A glutamate on one of the target's helices stood out at this site: in the starting complex, a nanobody's CDR2 loop wrapped around it with both backbone and side chains. The target was a DUF1428 domain-containing protein from Bacillales. Nothing here was measured; structures and binding effects alike were predicted by computation.

Target sequence: MYLEIYLYPVLEENKEQFLKINREAERIYKEYGAIESKTFTAASIQPEYGCSGMVSAVELHESEILMLEINRYHNKDHHSQVLEKVDNDEQIEKLYNQMTKVIDVSRTVRGEFK

Starting nanobody: QVQLVESGGGLVQPGGSLRLSCAASGIDISTNRMGWYRQAPGKQRELVARSYKYLPSEYADSVKGRFTISRDNDKSTVYLQMNSLKPEDTAVYYCNIRERLMMGGVGEESWGQGTQVTVSS

A model of the two together, with the target as the first chain:
Amino acid sequence: MYLEIYLYPVLEENKEQFLKINREAERIYKEYGAIESKTFTAASIQPEYGCSGMVSAVELHESEILMLEINRYHNKDHHSQVLEKVDNDEQIEKLYNQMTKVIDVSRTVRGEFK
Amino acid sequence: QVQLVESGGGLVQPGGSLRLSCAASGIDISTNRMGWYRQAPGKQRELVARSYKYLPSEYADSVKGRFTISRDNDKSTVYLQMNSLKPEDTAVYYCNIRERLMMGGVGEESWGQGTQVTVSS
């Protein structure tokens, strides 16, 4: 099992457009073989249970919400194979261009887990 | 900082062979699209070959069966083996890498300075 996550600061006013773009991208990723690609709205990200919160890992501005995207693959090689196919898809390139209008990519935080 | 350095060009007779190398630094080539392009005098730069880690390599029709692209990720190097060279292969050959962005975005492209290949009798 191999996971890739993205944390997106998204202005509340852009939430619906962000979800529209991301749902279409998720469909394409799954078409190329991703086992799972799903997006969630943050519910609790402040410090709690004696832990720090995700607010310390992501720079959130006023009126922004945090969105989580989880992508699942069999292993690292599978992840790389899917991404290579995605990189050559013209529809996904158009979605990326739309996404850059509703998020600040430089404040998007990502990681991979195995 | 991404740097690409081509080598292996030169003067060769028709029917001869050359092996071009492109040494990359400042980037992990194993996760990025690498390619060779060429530009003859007075012509537009054209794709020659494109290398992928998992997908089949792509070639211009004019070089299929004669040229082979390969990579050595451990050495951060991409190669172009050019066989059965013809005068029309005369050009400056450029190495190219396109950085992968999230969601298949088109990242910044980096180019080498080029290496001259001249096929002349």
């Amino acid at each position: 099992m191999y996971l890739e996550i993205y944390l997106y600061p998204v202005l509340e006013e852009n939430k619906e457009q962000f979800l529209k773009i991301n749902r279409e991208a998720e469909r394409i990723y799954k078409e190329y073989g991703a086992i799972e690609s799903k997006t969630f709205t943050a519910a609790s990200i402040q410090p709690e249970y004696g832990c720090s919160g995700m607010v310390s890992a992501v720079e959130l501005h006023e009126s922004e919400i945090l969105m989580l995207e989880i992508n699942r693959y069999h292993n690292k090689d599978h992840h790389s194979q899917v991404l290579e196919k995605v990189d050559n898809d013209e529809q996904i390139e158009k979605l990326y261009n739309q996404m850059t209008k509703v998020i600040d990519v430089s404040r998007t935080v990502r990681g991979e887990f195995k | 900082q991404v740097q690409l350095v081509e080598s292996g060009g030169g003067l060769v007779q028709p029917g001869g062979s050359l092996r071009l190398s492109c040494a990359a630094s400042g980037i992990d080539i194993s996760t990025n699209r690498m390619g060779w392009y060429r530009q003859a005098p007075g012509k537009q730069r054209e794709l020659v070959a494109r290398s992928y880690k998992y997908l089949p390599s792509e070639y211009a029709d004019s070089v299929k069966g004669r040229f082979t692209i390969s990579r050595d990720n451990d050495k951060s190097t991409v190669y172009l083996q050019m066989n059965s060279l013809k005068p029309e292969d005369t050009a400056v050959y450029y190495c190219n890498i396109r950085e992968r962005l999230m969601m298949g975005g088109v990242g910044e492209e980096s180019w080498g300075q080029g290496t001259q290949v001249t096929v002349s009798s």

Residues are numbered sequentially along each chain, not by an antibody scheme. The glutamate was target E84, surrounded by binder Y52, K53, Y54 and L55. In the binder's CDR3, R100 formed a salt bridge with target D87, while L101, M102 and M103 lay against a hydrophobic patch around target Y96. Each step changed the template, meaning the best nanobody so far.

## Step 1: R100Y

R100Y was predicted to weaken binding. The CDR3 arginine had rested against target L83 and paired its positive charge with target D87. Tyrosine cannot form that salt bridge, which may explain the loss, though the variant could not be placed reliably on the target. The starting design remained the template.

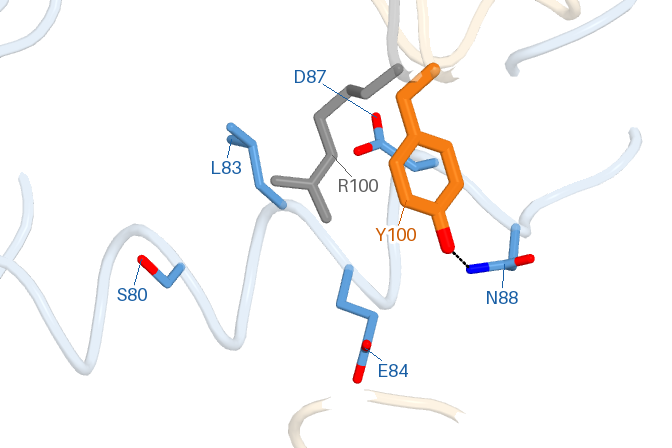
R100Y, with the old side chain in gray, the new one in orange, and target S80, L83, E84, D87 and N88 in blue. These views use one predicted model apiece and draw its polar contacts as dashes; the text goes by what most predictions agree on, which may be fewer bonds.

## Step 2: Y52F

Y52F ranked about the same as the template and was not kept. Removing the hydroxyl from this CDR2 tyrosine eliminated its hydrogen bond to target N88, while the ring still lay against target E84 and N88. That bond apparently contributed little.

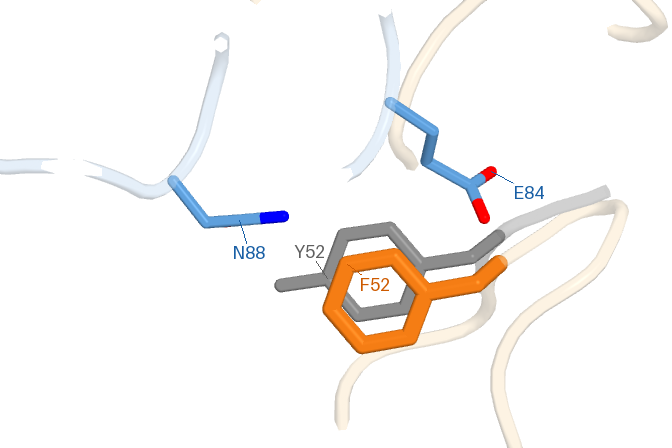
Y52F beside target E84 and N88.

## Step 3: R100I+G105N

R100I+G105N was expected to be a far weaker binder and was set aside. Isoleucine removed the charge that had paired with target D87, and asparagine added a side chain where a CDR3 glycine had only grazed target Y96. No dependable pose emerged, and the effects of the two changes could not be separated.

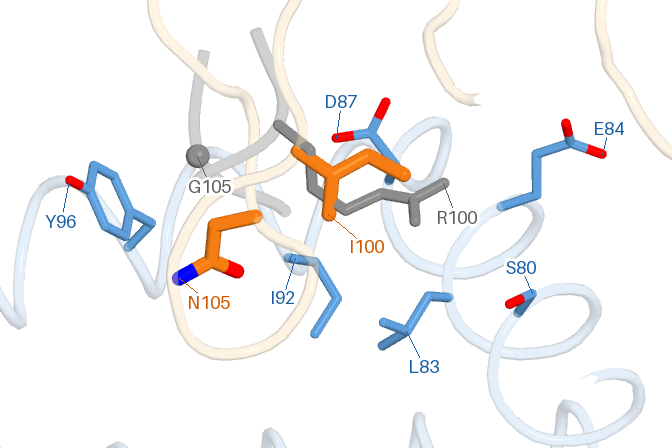
R100I+G105N with target L83, D87, I92 and Y96 among the surrounding residues.

## Step 4: Y52K

The predicted effect of Y52K was positive, and it entered the template. Lysine stayed against target E84 but gave up the tyrosine's contacts with target N88. Elsewhere, binder R33 in CDR1 settled against target D87 and hydrogen-bonded to its backbone, while binder V106 lost contact with target E93. A positive charge plausibly suited this acidic surface, even without a salt bridge of its own.

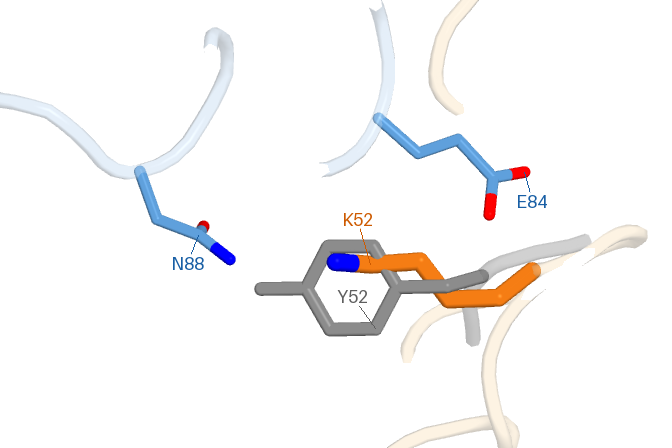
Y52K next to target E84 and N88.

## Step 5: K52R

K52R left predicted binding essentially unchanged, so lysine stayed. Arginine leaned on target E84 as lysine had, although binder Y54 lost its hydrogen bond to target D77. The tie suggested that charge mattered more at position 52 than the shape of the group carrying it.

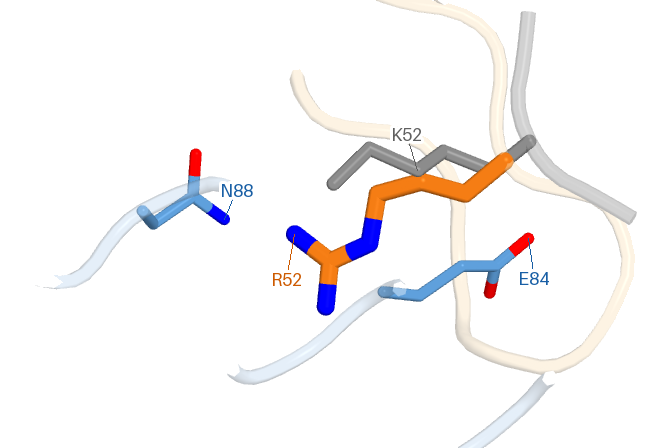
K52R near target E84 and N88.

## Step 6: Y54W

Y54W was predicted to strengthen binding and was carried forward. Like tyrosine, tryptophan lay along target D77, S80, Q81 and E84 and kept the backbone hydrogen bond to E84. The side-chain hydrogen bond, however, moved from target D77 to S80. The broader ring, together with this new bond, may have fitted the helix better in this template.

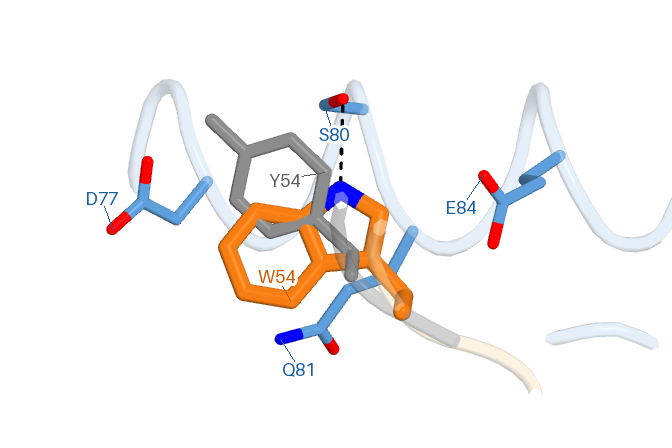
Y54W against target D77, S80, Q81 and E84.

## Step 7: W54N+G105A

W54N+G105A ranked far worse and was dropped. Asparagine touched only target K76, abandoning the surface that tryptophan had covered, and binder residues 53 to 55 lost their backbone hydrogen bonds to target E84. Binder R33 also stopped resting against target D87.

Alanine met target Y96, binder L55 reached target S80, and the backbone of binder M103 bonded to target Y29, but these gains did not compensate. The disrupted CDR2 grip was a likely cause, although this step isolated neither change.

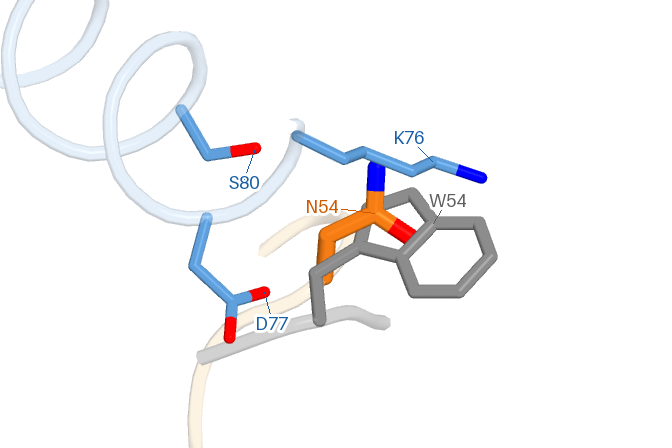
W54N with target K76, D77 and S80, the old binder laid onto the new pose.

## Step 8: G105S

G105S had a strongly negative predicted effect, and glycine was retained. Serine pressed against target Y96, which glycine had merely brushed, and binder W54 lost its hydrogen bond to target S80. Closer contact was thus no guarantee of improvement. The hydroxyl may have been crowded or poorly satisfied here, though the contacts alone did not explain so large a loss.

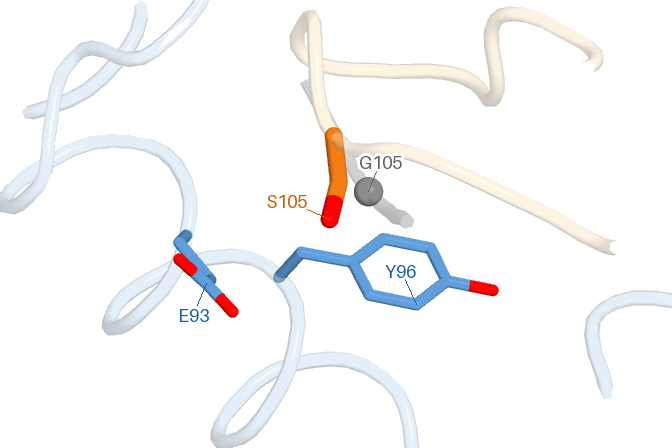
G105S beside target E93 and Y96.

## Step 9: V106S

With V106S, the nanobody was expected to be a stronger binder, and it became the template. The CDR3 valine had no consistent partner, whereas serine hydrogen-bonded to target E93 through both side chain and backbone. The backbones of binder M103 and G104 also gained bonds to target Y29, while binder W54 lost its bond to target S80. A small hydrogen-bond donor probably suited the nearby carboxylate better than a branched hydrocarbon did.

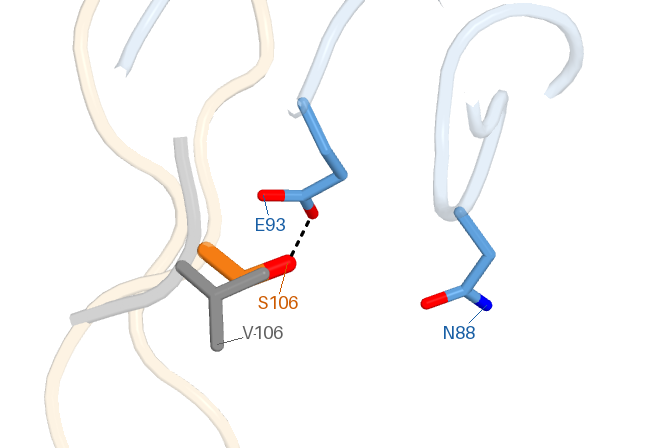
V106S with target N88 and E93.

## Step 10: W54Y

The reversion W54Y made no appreciable difference to the ranking, and tryptophan stayed. Both rings covered target D77, S80, Q81 and E84, and with tyrosine present, binder K52 gained a hydrogen bond to the backbone of target E84. Tryptophan's earlier advantage therefore seemed to depend on context, perhaps on the bond to target S80 that this template lacked.

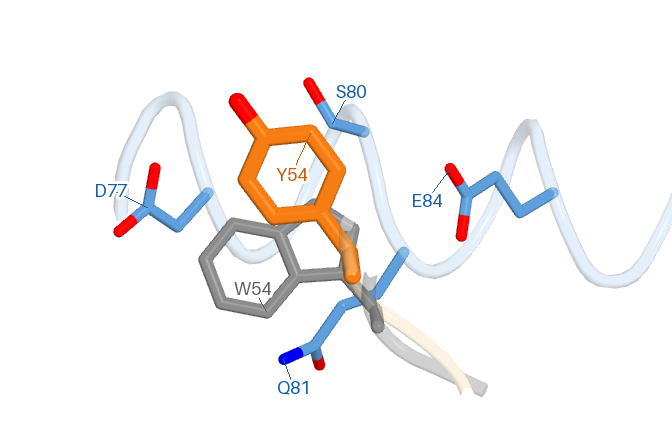
W54Y along target D77, S80, Q81 and E84.

## Step 11: G105R

G105R was predicted to weaken binding greatly and was discarded. Glycine had only skimmed target I92, E93 and Y96; arginine formed a salt bridge with E93 and lay against Y96. Meanwhile, binder L101 came away from target Y96, binder L55 from target K85, and binder G104 lost its backbone bond to target Y29. Accommodating the long side chain apparently cost more than the salt bridge returned.

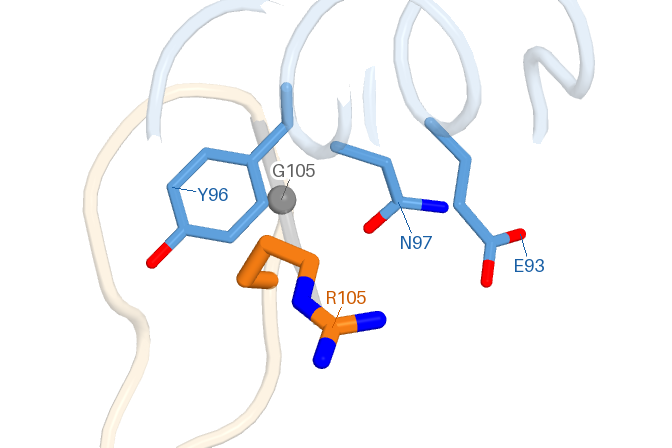
G105R near target E93, Y96 and N97.

## Step 12: G105A

G105A alone ranked about level with the template, which kept its glycine. The added methyl group touched target Y96 without disturbing other contacts, so there seemed to be room for a minimal side chain. This pointed to W54N as the main liability in step 7, with the caveat that the template had since acquired V106S.

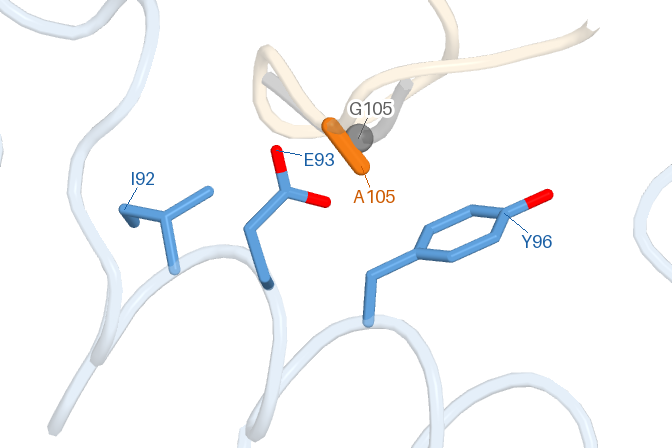
G105A beside target I92, E93 and Y96.

## Step 13: L55V+R100S

For L55V+R100S, the predicted effect was large and negative, and neither change was kept. Leucine had contacted target E84 and K85, while arginine had touched target L83 and paired with D87. Both replacements were shorter, and the variant had no trustworthy pose. Losing the salt bridge was a plausible cause, consistent with step 1, but valine's share remained unknown.

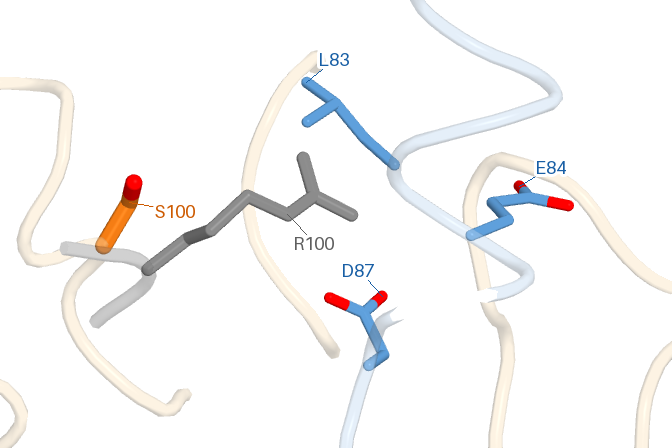
R100S with target L83, E84 and D87, the variant laid onto the earlier design's pose.

## Step 14: G104N

G104N ranked far worse, leaving the template as it was. This CDR3 glycine had hydrogen-bonded through its backbone to target Y29. Glycine permits close approaches and backbone angles that most residues resist, and the loop may have relied on that freedom. The variant's placement was too uncertain to confirm this.

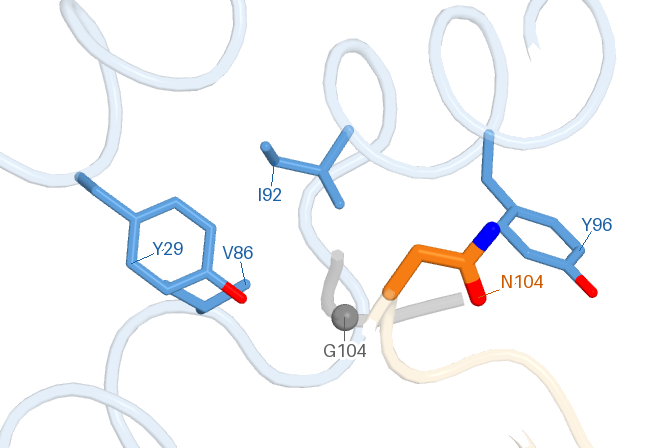
G104N among target Y29, V86, I92 and Y96, the variant laid onto the earlier design's pose.

## Step 15: T31R+R33H

T31R+R33H was predicted to strengthen binding, and both CDR1 changes joined the template. Threonine had made no lasting contact, whereas R31 reached target E112 to form a salt bridge, despite approaching the like charges of target K76 and R110. At position 33, histidine stayed against target D87, replacing the arginine's salt bridge with a hydrogen bond.

Binder K52, W54 and R100 gained hydrogen bonds to target N88, S80 and Y29, respectively, while binder G104 lost its bond to target Y29. The benefit may have come from this wider polar network, but neither change could be credited alone.

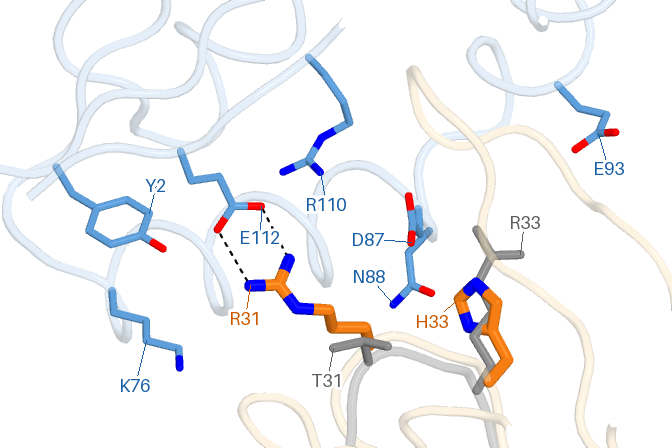
T31R+R33H with target residues including K76, D87, R110 and E112.

## Step 16: M102I+G105K

M102I+G105K was expected to give a much weaker binder and was not adopted. The flexible CDR3 methionine had reached target Y6, Y8, Y96, I103 and V105; the shorter, branched isoleucine missed Y8 and I103. Lysine turned the glycine's faint contacts into a salt bridge with target E93 and packing against Y96. Binder H33, K52 and R100 also lost hydrogen bonds. Poorer hydrophobic filling and crowding at binder position 105 could both have contributed.

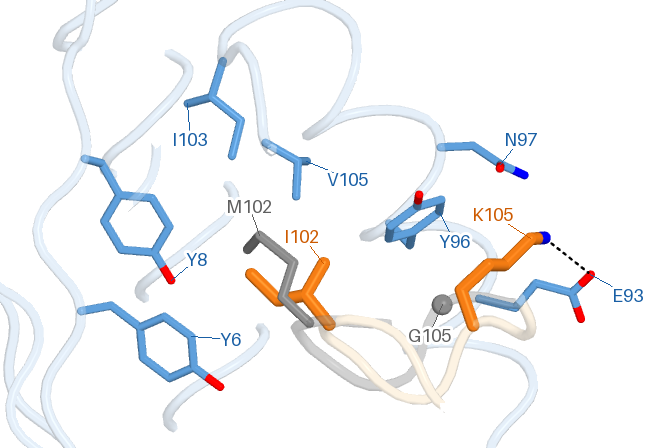
M102I+G105K with target Y6, Y8, E93, Y96, I103 and V105.

## Step 17: G105I

G105I was predicted to weaken binding sharply, so glycine remained. Isoleucine pressed against target I92, E93 and Y96, a surface that glycine had scarcely met. Binder R31 gained contacts with target K76, H79 and S80 and moved away from target R110, but binder K52 and W54 lost their bonds to target N88 and S80. These distant shifts suggested that bulk at position 105 altered how the whole nanobody sat.

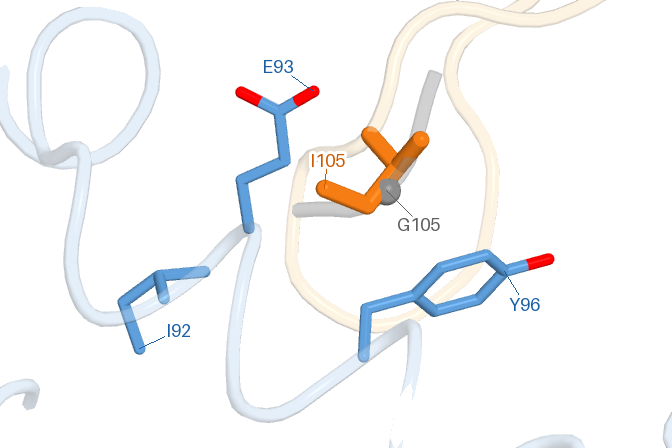
G105I against target I92, E93 and Y96.

## The resulting design

The best design was the template from step 15, carrying T31R+R33H+Y52K+Y54W+V106S. It ranked far better than the start, and its interface was predicted with confidence.

Final nanobody: QVQLVESGGGLVQPGGSLRLSCAASGIDISRNHMGWYRQAPGKQRELVARSKKWLPSEYADSVKGRFTISRDNDKSTVYLQMNSLKPEDTAVYYCNIRERLMMGGSGEESWGQGTQVTVSS

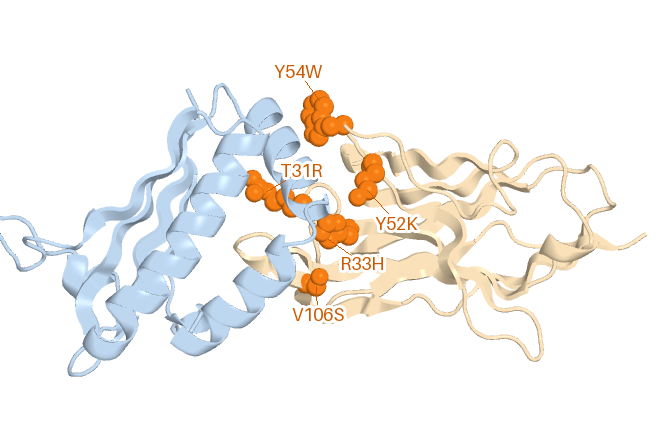
The whole final complex, with the target in pale blue, the binder in pale orange, and the side chains that differ from the start as orange spheres.

## What this target wanted

Around target E84, the predictions favored a CDR2 that kept its backbone hydrogen bonds from positions 53 to 55, with lysine or arginine at 52 and tryptophan or tyrosine at 54. Near target D87 they favored arginine at binder position 100, since every variant lacking it ranked worse. In CDR1, R31 and H33 were favored as a pair, facing target E112 and D87.

On the hydrophobic patch around target Y96, binder L101, M102 and M103 supplied the nonpolar contact, although none was tested alone. Just beyond them, the predictions favored small residues: glycine at binder position 104, glycine or alanine at 105, and serine at 106 to bond with target E93. They argued against removing the charge at 100, putting asparagine at 104 and, less certainly, giving up the aromatic ring at 54. They also argued against going beyond alanine's size at binder position 105, even when the larger side chain offered a new salt bridge.